Q: A tryptophan sits in a loop of the target, a DNA-binding protein, beside a largely helical surface. How does this nanobody meet it?

Target: MNNVKSYSPREQDYIRRVAGKVPADVMAAALGRTRNSLVNWANRHGISLRVPYGILKKHWPEYAEKMTKGGRNGAKER

Starting nanobody: QVQLVESGGGLVQAGGSLRLSCAASGSTFRIVYMGWYRQAPGKQRELVAAILTGGITLYGDFVKGRFTISRGNAKNTVYLQMNSLSVEDTAVYYCAAITVSRSGSLRLYWGQGTQVTVSS

Predicted starting complex, target first:
């Protein structure tokens, strides 16, 4: 089991470019990291991973449906 | 179940170019991520390039502008244009895809890989 303690400059740039546009679990999967690792890193660096509902509705309808159907316990930064 | 078919690998001289392609089939859920990873002997698999829904692209640090990921006209097809290849780019290149279910569950799929060998 890999214990990855740091994010590379490229990974950090990616997170900063896509924060607010891509759901956190998708970002984590794309980087090969756990959701918790990503969220903890973002919190330490003052980066909100919250994706506004308008963006979820337009580009991530599966996540938008979870919000409207009572997905109350999934998000950390909302 | 998603099937990923890579093609375009092979032997190329340093400084040369290759174009990899990956086509996904069999998915009943939306594919929200397609990308390329590589693994050289004795090394960990590392991200090369990816394209997400909405057109957002991501590249590994070592790419340094040499590679370009793009979508094909065919459904669920991506290409990796690899220019200015060097011996350090020798690896097995794997296509990957992430699907999202209607309930928001993610699944990651891998292709079998295609060998890229760069000779000096």
């Amino acid at each position: 089991m890999n214990n990855v303690k740091s994010y590379s400059p490229r990974e950090q740039d990616y997170i900063r470019r896509v924060a607010g546009k891509v759901p956190a679990d998708v970002m984590a999967a794309a980087l090969g990291r756990t959701r918790n690792s990503l969220v903890n890193w973002a919190n330490r660096h003052g980066i909100s991973l919250r994706v506004p509902y308008g963006i979820l509705k337009k580009h991530w309808p599966e996540y938008a449906e979870k919000m409207t159907k009572g997905g109350r316990n999934g998000a950390k930064e909302r | 179940q998603v099937q990923l078919v890579e093609s375009g690998g092979g032997l190329v001289q340093a400084g040369g170019s290759l174009r990899l392609s990956c086509a996904a089939s069999g998915s009943t859920f939306r594919i929200v991520y397609m990308g390329w990873y590589r693994q050289a002997p004795g090394k960990q698999r590392e991200l090369v390039a990816a394209i997400l829904t909405g057109g957002i692209t991501l590249y590994g640090d070592f790419v340094k502008g040499r590679f370009t990921i793009s979508r094909g006209n065919a459904k669920n097809t991506v290409y990796l244009q690899m220019n200015s290849l060097s011996v350090e780019d020798t690896a097995v290149y794997y296509c990957a895809a992430i699907t999202v279910s209607r309930s928001g569950s993610l699944r990651l799929y891998w292709g079998q890989g295609t060998q890229v060998t760069v000779s000096s």

A: Structures and binding effects here are predictions, and experiments might disagree. With each chain numbered sequentially, that tryptophan is Trp60, and binder Val32 and Thr53 rest against it. The binder's CDR2 loop also reaches target Tyr14 and Arg17, while CDR3 covers target Val26 and Tyr63.

Q: What does mutating binder arginine 30 to asparagine do?

A: Computed binding goes down sharply. In CDR1, Arg30 forms a salt bridge with target Glu62 and a hydrogen bond to the backbone of target His59. The candidate has no reliable placement, perhaps because asparagine lacks the reach and charge.

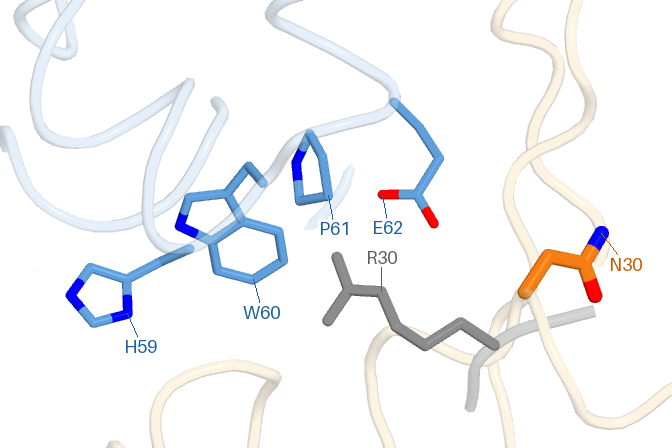
Binder arginine 30 to asparagine, with the old side chain gray, the new one orange, and target residues including His59, Trp60 and Glu62 blue. Each close-up shows one of several predicted models, with close polar atoms joined by dashes; the description keeps to bonds found in a majority of the models.

Q: And binder leucine 58 to tryptophan?

A: It is predicted to be harmless, with no gain. Either CDR2 side chain lies against target Tyr14, and binder Leu52 picks up target Trp60. The starting sequence remains the working design.

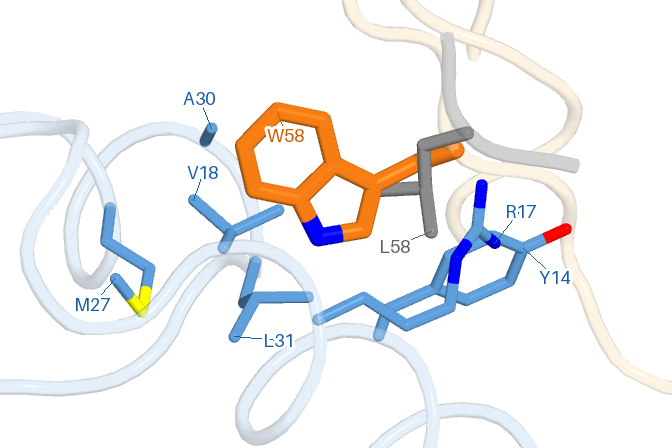
Binder leucine 58 to tryptophan, near target Tyr14 and Arg17.

Q: What about binder arginine 30 to glutamate, valine 32 to leucine and threonine 53 to serine?

A: The calculation strongly disfavors them, finding no convincing complex. Glutamate may repel target Glu62, but the other mutations alter the residues touching target Trp60, so the cause is uncertain.

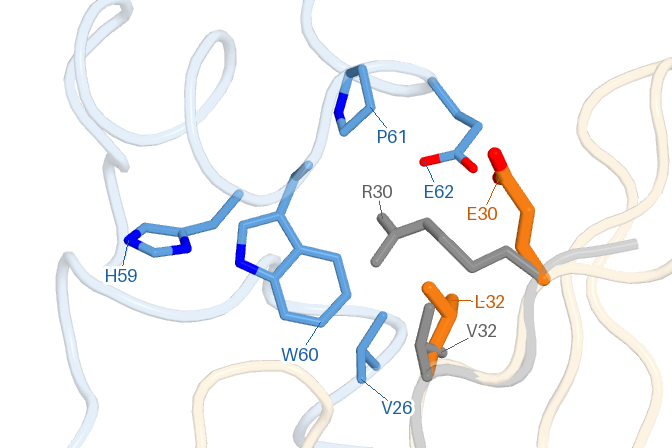
Binder arginine 30 to glutamate and valine 32 to leucine, overlaid on the earlier pose near target Trp60 and Glu62.

Q: Binder threonine 53 to isoleucine, with serine 103 to glycine?

A: Computed binding stays about level, and neither is kept. Ile53 still meets target Trp60. The binder shifts, and its CDR3 Gly103 and Gly104 form backbone hydrogen bonds with target Glu62. Losses elsewhere may offset this, including the bond from binder Tyr37 to target Ala30.

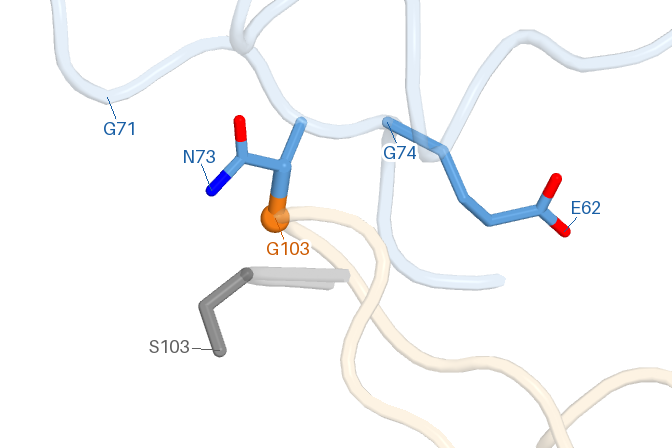
Binder serine 103 to glycine, near target Glu62.

Q: How about binder phenylalanine 29 to glycine, valine 32 to isoleucine and isoleucine 56 to tryptophan?

A: This candidate is computed to be favorable and becomes the working design. Position 56 in CDR2 trades target Val18 for Arg17, whose long, charged side chain can suit an aromatic ring. Ile32 keeps the contact with target Trp60, position 29 has no lasting partner either way, and the backbone of binder Gly104 gains a hydrogen bond to target Tyr63. No single mutation can take the credit.

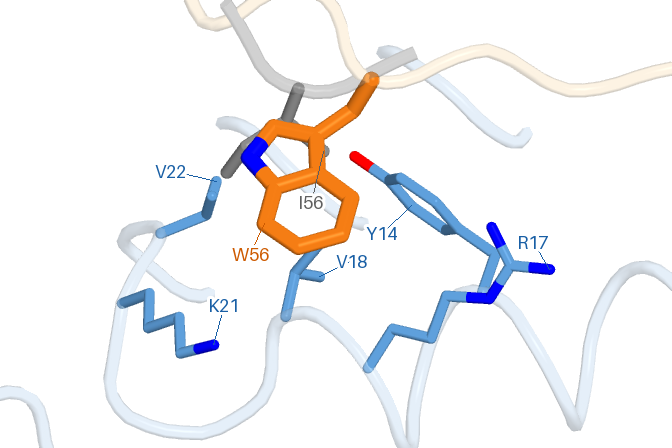
Binder isoleucine 56 to tryptophan, near target Tyr14, Arg17 and Val18.

Q: Binder threonine 53 to valine?

A: Computed binding goes up, and the mutation is kept. Thr53 has no stable contact by this point, whereas Val53 nestles against target Val22 and Trp60 and hydrogen-bonds through its backbone to target Tyr14. A methyl in place of a hydroxyl probably suits this nonpolar patch. Binder Arg30 also gains target Trp60, and binder Trp56 gains target Arg10.

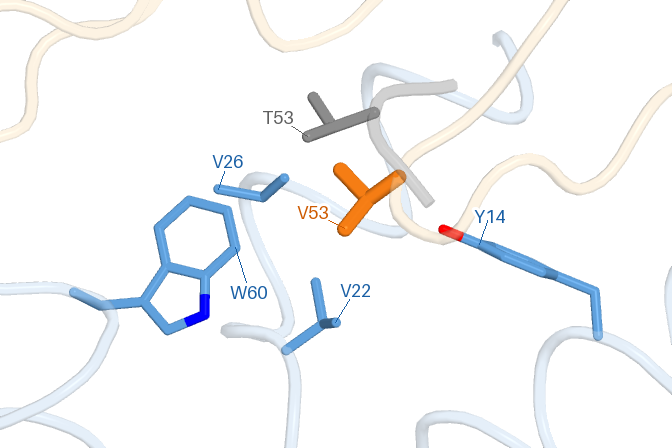
Binder threonine 53 to valine, with the old binder overlaid on the new pose near target Tyr14, Val22 and Trp60.

Q: Binder arginine 30 to methionine, plus leucine 58 to glutamine?

A: The pair is predicted to be very harmful, leaving no dependable pose. Methionine cannot form the salt bridge to target Glu62, and glutamine replaces a leucine now resting on target Arg10 and Glu11. Either could matter.

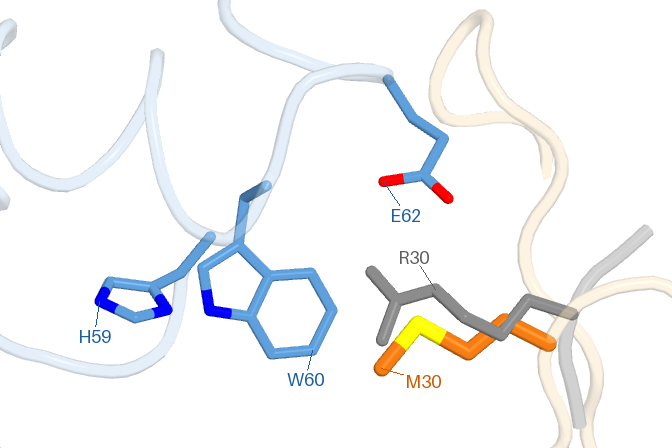
Binder arginine 30 to methionine, overlaid on the earlier pose near target His59, Trp60 and Glu62.

Q: What happens with binder leucine 52 to serine, tryptophan 56 to valine and serine 101 to glycine?

A: They are predicted to destabilize the complex greatly, and its arrangement becomes uncertain. Leu52 touches target Tyr14 and Ala30, and Trp56 spreads over target Arg10, Asp13, Tyr14 and Arg17, so shrinking both plausibly removes much of that packing. Ser101 only grazes target Glu62.

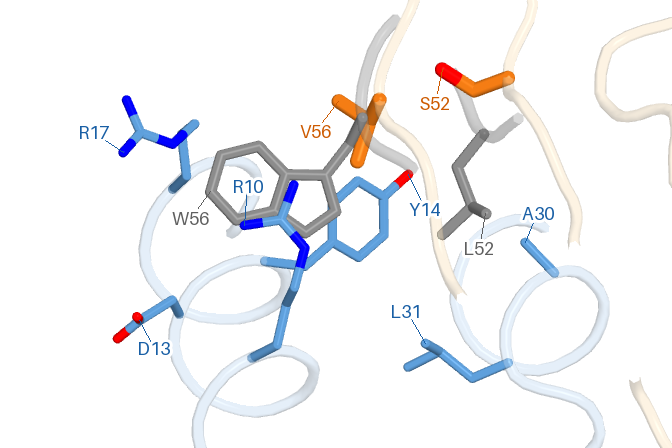
Binder tryptophan 56 to valine and leucine 52 to serine, overlaid on the earlier pose near target Tyr14, Arg17 and Ala30.

Q: Binder glycine 55 to aspartate and tyrosine 59 to histidine?

A: Together they are predicted to be helpful, and both join the working design. Neither CDR2 position holds a steady target contact before or after, so the contacts do not explain the gain.

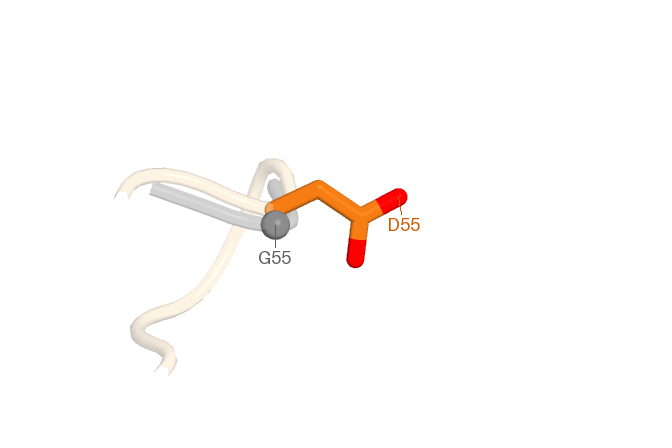
Binder glycine 55 to aspartate, with no target residue close enough to draw.

Q: And binder arginine 30 to asparagine in this background?

A: It is again computed to be highly unfavorable, with no trustworthy pose. Asparagine presumably cannot replace arginine's contacts with target His59, Glu62 and now Trp60.

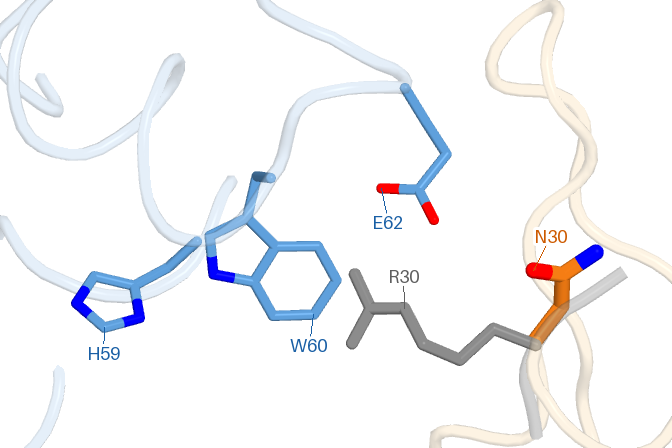
Binder arginine 30 to asparagine, overlaid on the earlier pose near target His59, Trp60 and Glu62.

Q: Binder glycine 54 to phenylalanine, tryptophan 56 to isoleucine and leucine 106 to valine?

A: Computed binding goes down steeply, and the candidate cannot be placed with confidence. Smaller residues may loosen the packing of Trp56 around target Tyr14 and of CDR3 Leu106 on target Asp25 and Val26. Gly54 has no regular partner, though a ring there could disturb the loop.

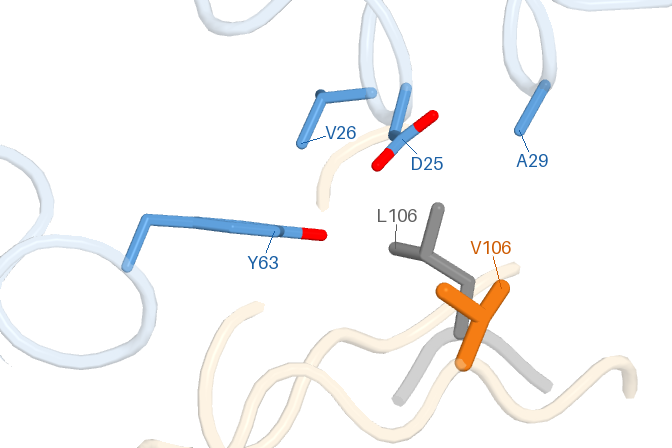
Binder leucine 106 to valine, overlaid on the earlier pose near target Asp25 and Val26.

Q: What of binder tryptophan 56 to isoleucine, serine 101 to glycine and arginine 102 to glycine?

A: The calculation disfavors this set. Ile56 keeps target Tyr14 and Arg17 but misses Arg10 and Asp13, and binder Val53 and Thr57 lose hydrogen bonds to target Tyr14 and Arg10, respectively. Positions 101 and 102 only brush the target either way, although glycines might make CDR3 floppier.

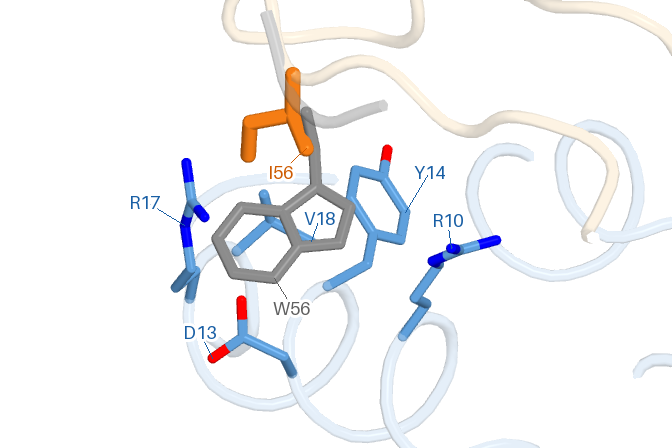
Binder tryptophan 56 to isoleucine, near target Arg10, Asp13, Tyr14 and Arg17.

Q: Binder valine 53 to isoleucine, with tryptophan 56 to valine?

A: This is predicted to be very harmful. Ile53 preserves valine's contacts, but Val56 gives up target Arg10 and Asp13, and binder Thr57 loses a hydrogen bond to that arginine. That points toward position 56 without isolating it.

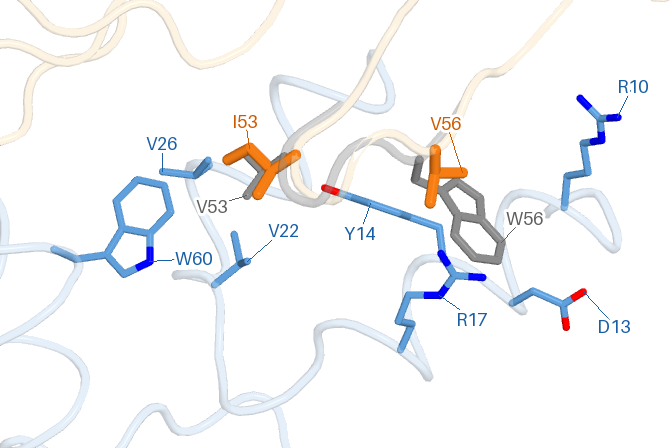
Binder valine 53 to isoleucine and tryptophan 56 to valine, near target Arg10, Tyr14 and Trp60.

Q: Binder arginine 30 to glutamine?

A: It is strongly disfavored by the calculation, and no clear pose emerges. Glutamine is longer than asparagine but still neutral, suggesting that an amide is a poor substitute beside target Glu62 and Trp60.

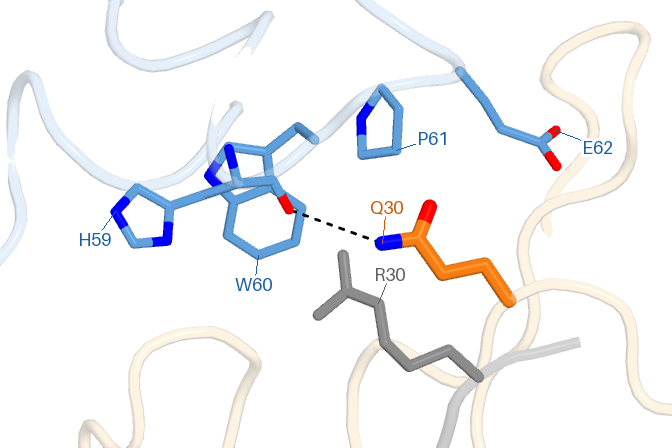
Binder arginine 30 to glutamine, near target His59, Trp60 and Glu62.

Q: Binder arginine 30 to histidine, tryptophan 56 to leucine and isoleucine 98 to lysine?

A: Computed binding goes down. His30 touches target Trp60 and hydrogen-bonds to Glu62, perhaps partly replacing arginine, but the salt bridge and the bond to target His59 are gone. Leu56 loses target Asp13 and Arg17, while Lys98 in CDR3 swaps packing against target Ala29 for a hydrogen bond to its backbone. Their effects cannot be separated.

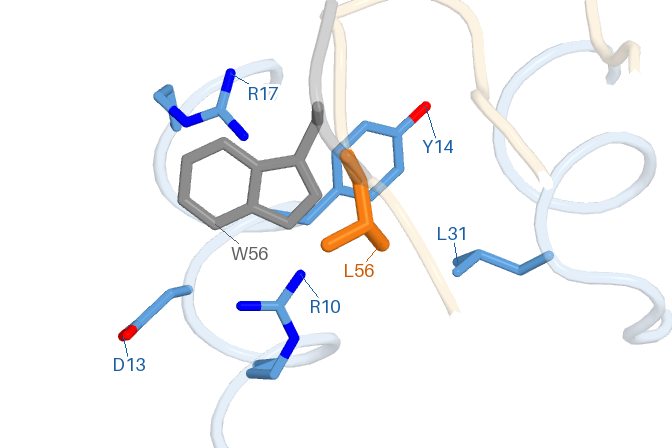
Binder tryptophan 56 to leucine, near target Arg10, Asp13, Tyr14 and Arg17.

Q: Binder arginine 102 to asparagine and serine 103 to glutamate?

A: They are predicted to destabilize the complex. Both original residues merely skim target Glu62, as does Asn102, and Glu103 gains a backbone hydrogen bond to target Lys66. The contacts leave the loss unexplained, though a more negative loop may sit poorly near Glu62.

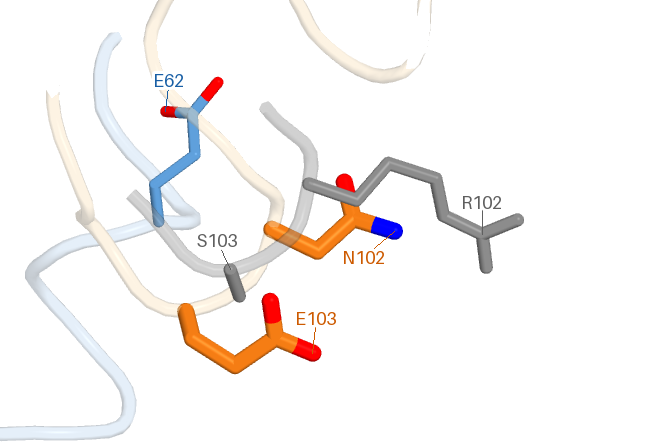
Binder serine 103 to glutamate and arginine 102 to asparagine, near target Glu62.

Q: Which design comes out best overall?

A: The working design carrying binder Gly29, Ile32, Val53, Asp55, Trp56 and His59, whose predicted binding is far better than at the start.

Its sequence: QVQLVESGGGLVQAGGSLRLSCAASGSTGRIIYMGWYRQAPGKQRELVAAILVGDWTLHGDFVKGRFTISRGNAKNTVYLQMNSLSVEDTAVYYCAAITVSRSGSLRLYWGQGTQVTVSS

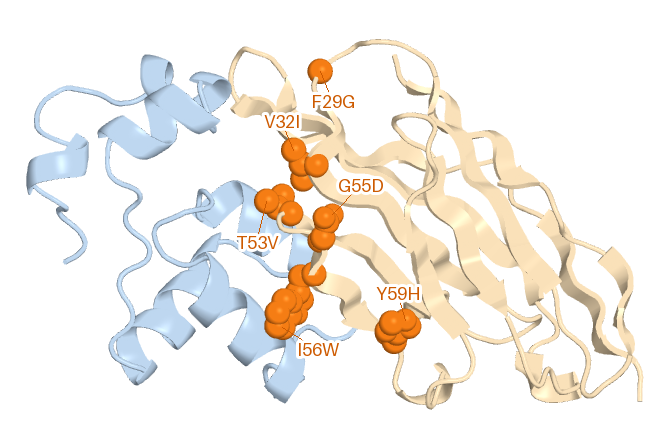
The whole final complex, with the target pale blue, the binder pale orange and side chains that differ from the start as orange spheres.

Q: So what does this target want from a binder?

A: The predictions favor arginine at binder position 30, long and positive enough to lie on target Trp60 and pair with Glu62. They favor nonpolar valine over threonine at 53, against target Val22 and Trp60. They also appear to favor a broad aromatic at 56, along the target helix from Arg10 to Arg17, although that position never changes alone. Aliphatic side chains at binder positions 32, 52, 58, 98, 100 and 106 supply the surrounding packing. The predictions argue against replacing binder Arg30 and, less directly, against shrinking Trp56 or making CDR3 more negative near target Glu62.